Engineer: The site on this core-binding (CB) domain-containing protein from Hyphomicrobiales is mostly helical, with greasy and aromatic side chains lying among charged and polar ones. How does an 83-residue minibinder cover the first kind while accommodating the second?

The target sequence is: MKLIDVIDAYLSLQLSLGMRFESAHRLLRQFARAMGDVRMDEIRPQNVAEFLRGAGPLSATWALKHSVLSGLYRFAIAIQLVNGR

The starting binder is: MKTPYQQGYLALQELLKEHGGEERMDEQFKAEMRAFIRLQLKARGISEEKIEEVFEEVYEAAKNKSSYEALMILVAHVKKAIA

Modelled complex:
Amino acid sequence: MKLIDVIDAYLSLQLSLGMRFESAHRLLRQFARAMGDVRMDEIRPQNVAEFLRGAGPLSATWALKHSVLSGLYRFAIAIQLVNGR
Amino acid sequence: MKTPYQQGYLALQELLKEHGGEERMDEQFKAEMRAFIRLQLKARGISEEKIEEVFEEVYEAAKNKSSYEALMILVAHVKKAIA
């Protein structure tokens, strides 16, 4: 499944709960841009680690990046295992 | 055997441990769990009342588990409920 399609589905789930996280939307779009036009199963752990660290020193945003990506991966796993995708 | 998605998630947990933290069930995880249950069950015509029952069962079983274990508990209960 393409990364952008997983992100769109995950953001739709959050919106269905009335959750409107502009920073999460922006972060997930930045992640998609950094990974490129890829399937989510092509993303290696090192690519994720590089995105978390960014171009500068560790910041308060590391925790936000980690939380948002963890939510995306939990959602992807749940969809995969329940629906066989 | 773990899928690429599971491997990616576990790598995120390892990075958190390197920073001295551990992911625990928080309000966001709980809310996403409820939303996922509703998404799957509502698509199968299951009532809101039953959806809440399933959520409560999942949350009680998962609340004191690691986040990975909690996720597997969620999956198992949803699969049972839609079977």

Analyst: It begins with helices 1, 2 and 4 laid against the site. All the structures and binding outcomes here are computed, and none has been measured.

Engineer: Each round makes swaps in the working design, the best binder so far. Does binding survive Gln7Arg/His19Arg intact?

Analyst: Yes, and it is predicted to improve, so this becomes the working design. Both swaps are in helix 1. Position 7 has no steady target contact before or after. His19 touches target Leu58 and Trp62, while Arg19 keeps only Trp62. Binder Leu15 also reaches that tryptophan now, and binder Ala31 meets target Leu17. Arginine can lie favorably along an aromatic ring, but neither swap can be credited alone.

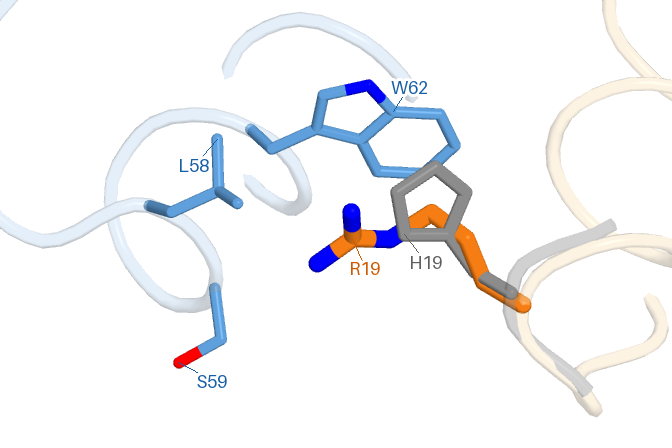
His19Arg is shown near target Leu58, Ser59 and Trp62, with the old side chain gray, the new one orange and the target's residues blue. Only one of the repeated predictions is pictured each time, with dashes for its possible hydrogen bonds; the text counts only contacts that most of the models share.

Engineer: What do you predict for target engagement with Tyr9Phe/Glu23Asp?

Analyst: Probably no change, so the working design stays. In helix 1, Phe9 covers the same target residues as tyrosine: Ser70, Tyr73, Arg74 and Ile77. That suggests the ring matters more than its hydroxyl. In the loop, the shorter Asp23 loses the salt bridge to target Arg74, while binder Gln28 gains hydrogen bonds to target Tyr10 and Ser67, which may compensate.

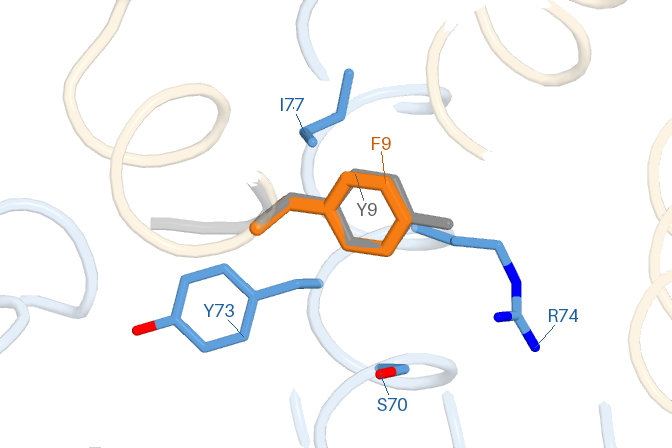
Tyr9Phe is shown with target Ser70, Tyr73, Arg74 and Ile77.

Engineer: Is Ala35Thr/Phe36Leu harmful or helpful to the complex?

Analyst: Neither; it is predicted to be roughly neutral and is not kept. On helix 2, Thr35 sits against target Leu13 and Leu17, as alanine does. Leu36 retains target Phe75, Ala78 and Ile79 but gives up Val82. Other contacts come and go, and this greasy patch seems to accept a smaller hydrophobic side chain.

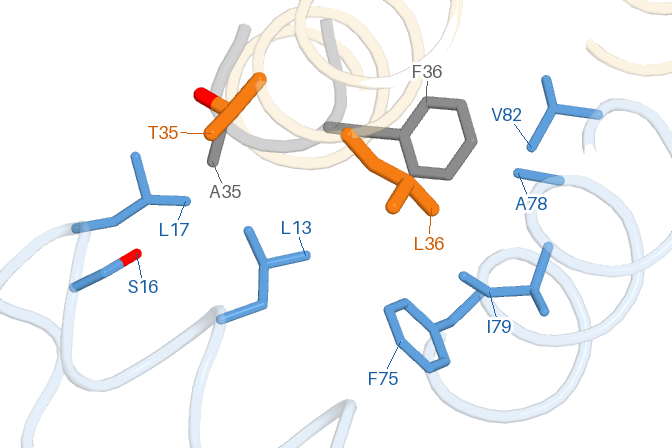
Phe36Leu and Ala35Thr are shown with target Leu13, Leu17, Phe75, Ala78, Ile79 and Val82.

Engineer: Does binding hold up under Leu12Gly?

Analyst: No, it weakens in the prediction, and leucine stays. From helix 1, Leu12 nestles among target Val48, His66, Leu69 and Tyr73, with a backbone hydrogen bond to His66. Glycine only grazes target Tyr73 and Ile77. The binder shifts, and its Thr3 and Pro4 lose target Gln80 and Asp41. I infer that the leucine helps seat the whole helix, which glycine's flexibility may also loosen.

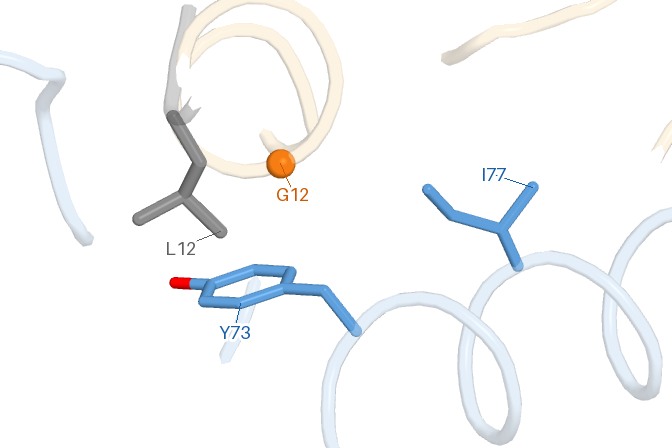
Leu12Gly is shown near target Tyr73 and Ile77, with the old binder laid onto the new pose.

Engineer: What consequence do you expect from Leu12Glu/Leu71Phe?

Analyst: Probably far weaker engagement, and the pair is dropped. The binder can no longer be placed reliably, so there are no new contacts to read. Glutamate would bring a charge into the largely nonpolar pocket of Leu12. Phenylalanine would add bulk where Leu71, in helix 4, meets target Arg74 and Ile77. Either could be responsible.

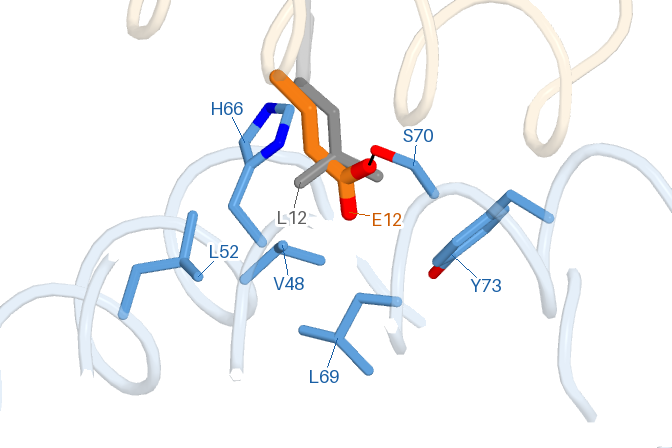
Leu12Glu is shown with target Val48, Leu52, His66, Leu69, Ser70 and Tyr73.

Engineer: Does Phe29His help or harm?

Analyst: Neither, by the prediction, so phenylalanine stays. Both rings rest against target Arg74 from helix 2, and binder Glu32 adds a hydrogen bond to target Gln14. A smaller, more polar ring appears to serve equally well here.

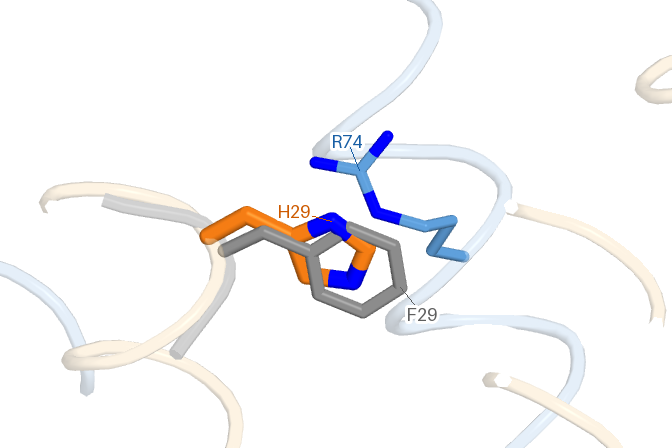
Phe29His is shown beside target Arg74.

Engineer: Does binding survive Gln6Phe/Arg19Leu?

Analyst: Not intact; it is predicted to weaken, and both swaps are discarded. Gln6, in helix 1, lies against target Ile77, which phenylalanine hardly reaches. Leu19 keeps target Trp62 and adds Leu58, while binder Gln13 loses its hydrogen bond to target Ser70. The losses at positions 6 and 13 may outweigh the added greasy contact.

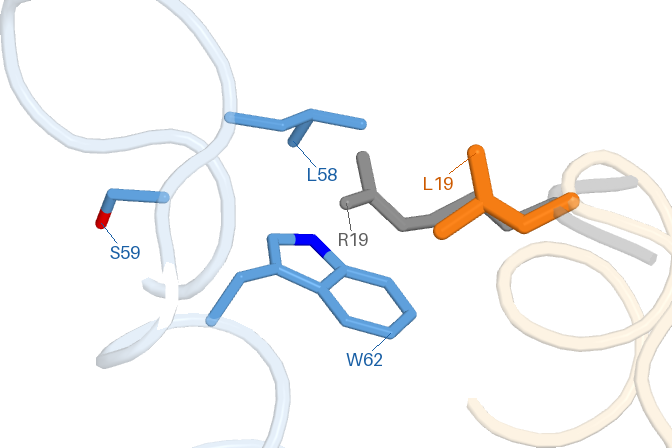
Arg19Leu is shown with target Leu58, Ser59 and Trp62.

Engineer: What is your prediction for Met72Val?

Analyst: Probably weaker engagement, so methionine stays. Met72 extends from helix 4 to target Leu81, whereas valine makes no lasting contact. Binder Val75 picks up target Val82, apparently without making up the difference. Reach may be the issue, and valine's branched shape also suits a helix less well.

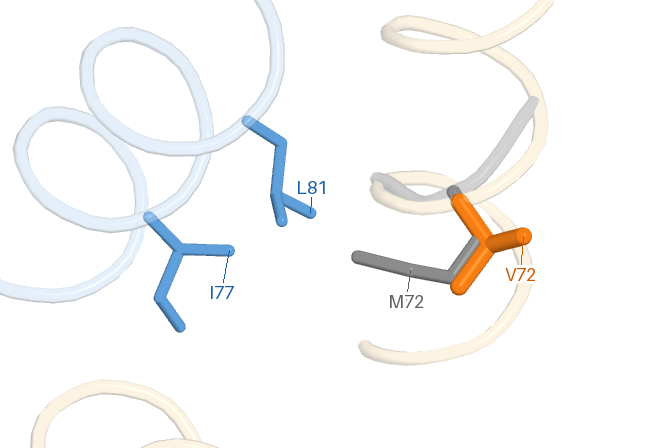
Met72Val is shown near target Ile77 and Leu81.

Engineer: Is Phe29Leu harmful or helpful?

Analyst: It comes out roughly neutral in the prediction and is not adopted. Leucine still leans on target Arg74, though binder Ala31 and Glu32 lose their packing with target Leu17 and Tyr10, respectively. With histidine also tolerated, position 29 seems to need some bulk but no particular ring.

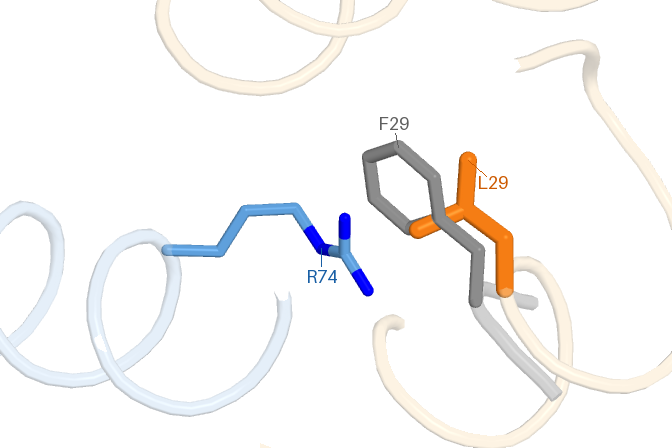
Phe29Leu is shown beside target Arg74.

Engineer: Does binding come through Arg19Leu/Glu23Pro intact?

Analyst: Yes, intact as modelled, though no better, so nothing carries forward. Leu19 touches target Trp62, as arginine does. Pro23 gives up the salt bridge to target Arg74, but binder Tyr9 now hydrogen-bonds to that arginine, and binder Gln28 to target Tyr10 and Ser67. Since Leu19 is tolerated here, suspicion for the earlier setback leans toward Gln6Phe, without proof.

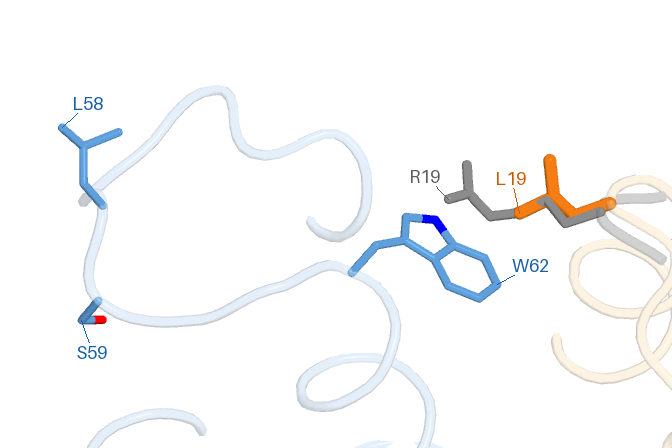
Arg19Leu is shown with target Leu58, Ser59 and Trp62.

Engineer: What should Tyr5Glu/Arg44Lys do to engagement?

Analyst: Probably nothing much, and the working design stands. Tyr5, in helix 1, spreads across target Met40, Asp41, Ala76, Ile77 and Gln80. Glutamate keeps only Asp41, an awkwardly close like charge, and a hydrogen bond to Gln80. In helix 2, binder Arg44 just brushes target Asn83, and lysine has no steady partner. The contacts do not explain why losing so much packing costs so little.

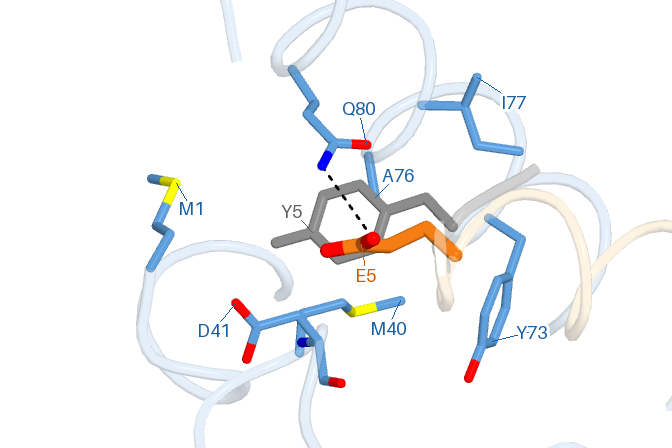
Tyr5Glu is shown with target Met40, Asp41, Ala76, Ile77 and Gln80.

Engineer: Does Gln28Ile/Ala35Ile harm or help the complex?

Analyst: Neither; the prediction is about level, so the pair is left out. On helix 2, Gln28 only skims target Tyr10, Gln14 and Phe21, whereas isoleucine settles against target Arg20. Ile35 keeps target Leu13 and Leu17 and adds Ser16. Meanwhile binder Glu23 loses its salt bridge and binder Gln40 leaves target Val82, so gains and losses may cancel.

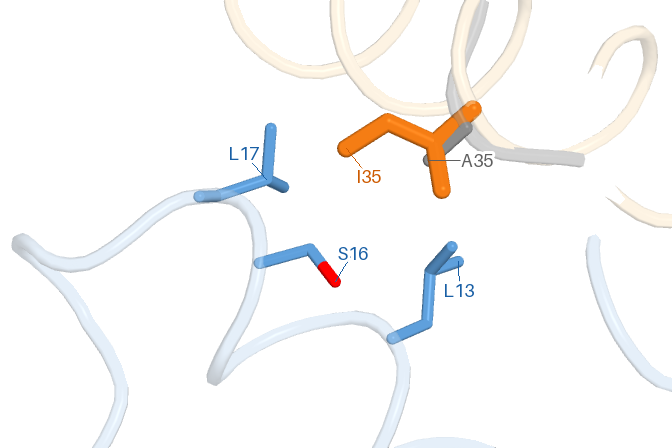
Ala35Ile is shown with target Leu13, Ser16 and Leu17.

Engineer: Is binding preserved with Ala35Trp/Val75Phe?

Analyst: No, it is expected to weaken, and neither swap is kept. Trp35 holds target Leu13 but trades Leu17 for Phe75. In helix 4, binder Phe75 adds target Ile77 to the Ala78 and Leu81 that valine touches. Yet binder Ala31, Glu32 and Phe36 lose packing with target Leu17, Tyr10 and Ile79, respectively. One or both large rings may be propping helix 2 away.

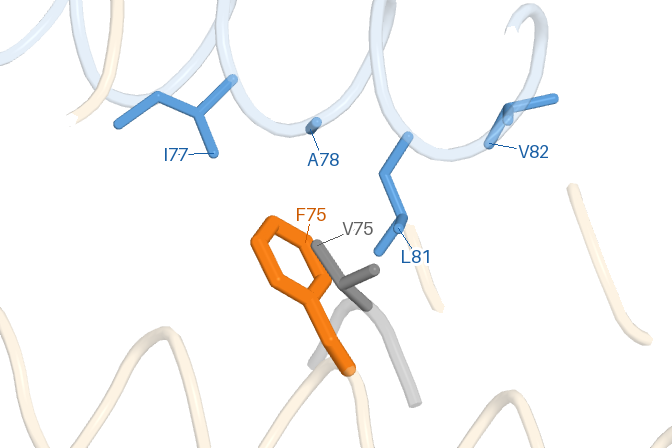
Val75Phe is shown with target Ile77, Ala78, Leu81 and Val82.

Engineer: What do you predict for Leu12Tyr?

Analyst: Probably no change in engagement, so leucine remains. Tyrosine keeps target Val48, Tyr73 and the backbone hydrogen bond to His66. It gives up packing with target His66 and Leu69, but reaches Pro45 and hydrogen-bonds to Tyr73. The pocket seems to accept another large, uncharged, mostly nonpolar side chain.

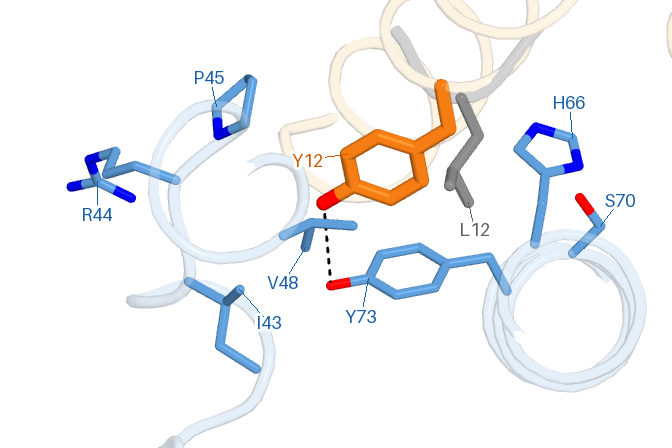
Leu12Tyr is shown with target Pro45, Val48, His66 and Tyr73.

Engineer: Is Glu23Tyr harmful or helpful?

Analyst: Harmful, according to the prediction, so glutamate stays. Tyrosine loses the salt bridge to target Arg74 and finds no steady partner, although binder Tyr9 and Gln28 gain hydrogen bonds. The aspartate and proline variants lose that bridge too without falling behind, so its loss is not a sufficient explanation. A bulky ring may suit this loop poorly, but the contacts leave that open.

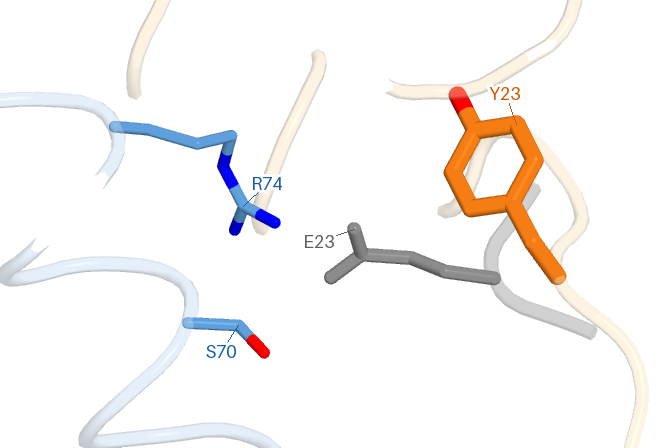
Glu23Tyr is shown near target Ser70 and Arg74.

Engineer: Does binding survive Leu12His/Gln13Arg intact?

Analyst: No, the modelled binding weakens, and the pair is set aside. His12 hydrogen-bonds to target His66 and Ser70 and touches Leu52 and Leu69, but loses Val48 and Tyr73, which both leucine and tyrosine cover. Next door, Arg13 forfeits glutamine's hydrogen bond to target Ser70 and only grazes His66. The new polar bonds apparently fail to repay these losses, though the blame cannot be divided.

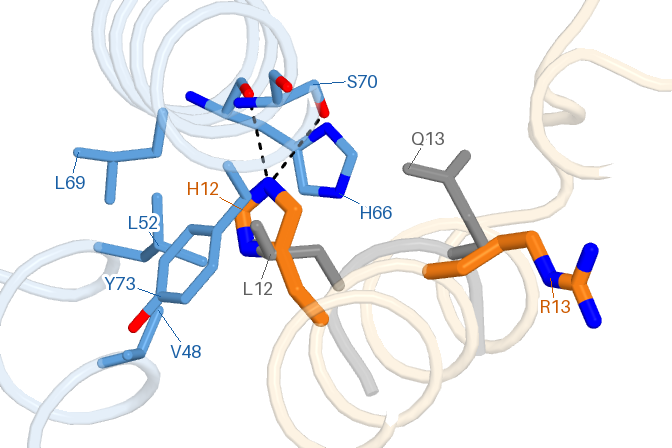
Leu12His and Gln13Arg are shown with target Val48, Leu52, His66, Leu69, Ser70 and Tyr73.

Engineer: What consequence do you predict for Gly8Asp?

Analyst: Probably stronger engagement, and this becomes the working design. Gly8, in helix 1, has only a glancing contact with target Tyr73. Aspartate fits against target Arg44, Val48 and Tyr73 and hydrogen-bonds to the tyrosine. Binder Leu12 also gains target Leu52, while binder Glu23 and Glu32 add hydrogen bonds to target Ser70 and Gln14. The swap likely fills a gap, and the nearby arginine may welcome its negative charge, though no salt bridge is predicted.

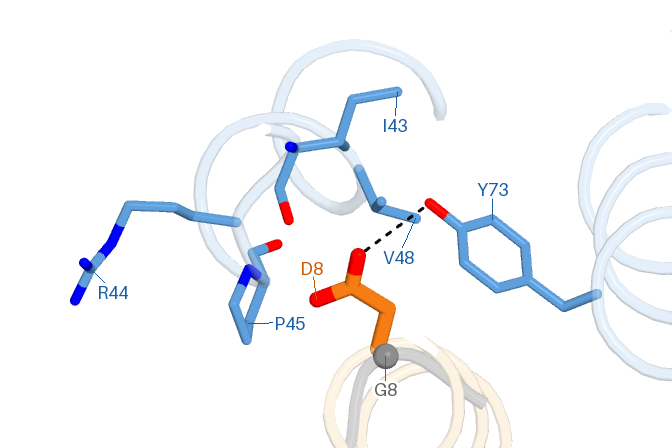
Gly8Asp is shown with target Arg44, Val48 and Tyr73.

Engineer: Which design comes out best overall?

Analyst: The one carrying Gln7Arg/Gly8Asp/His19Arg, which has a confidently modelled interface and is predicted to bind better than the start.

Its sequence is: MKTPYQRDYLALQELLKERGGEERMDEQFKAEMRAFIRLQLKARGISEEKIEEVFEEVYEAAKNKSSYEALMILVAHVKKAIA

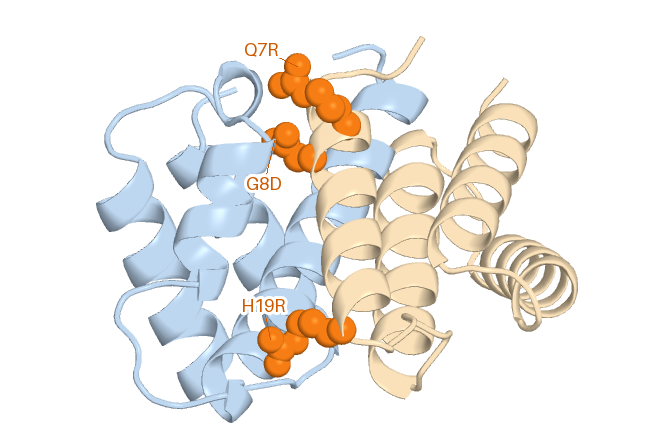
The whole final complex is shown with the target pale blue, the binder pale orange and the side chains that differ from the start as orange spheres.

Engineer: So what does this target want from a binder?

Analyst: The predictions favor a well-seated helix 1, with leucine or tyrosine at binder position 12 covering target Val48 and Tyr73, and aspartate at 8 bonding to that tyrosine. The best design also has an aromatic ring at 9, glutamine at 13 facing target Ser70, and arginine at 19 against target Trp62, although those are tested only in pairs. Helices 2 and 4 supply hydrophobic cover, with methionine favored over valine at 72 for reaching target Leu81. Binder position 29 accepts varied side chains, and the salt bridge from 23 can be spared in some variants.

The predictions argue against glycine at 12, valine at 72 and tyrosine at 23. With less certainty, because the swaps are paired, they also discourage glutamate or histidine at 12, arginine at 13, and large rings at 6, 35, 71 or 75.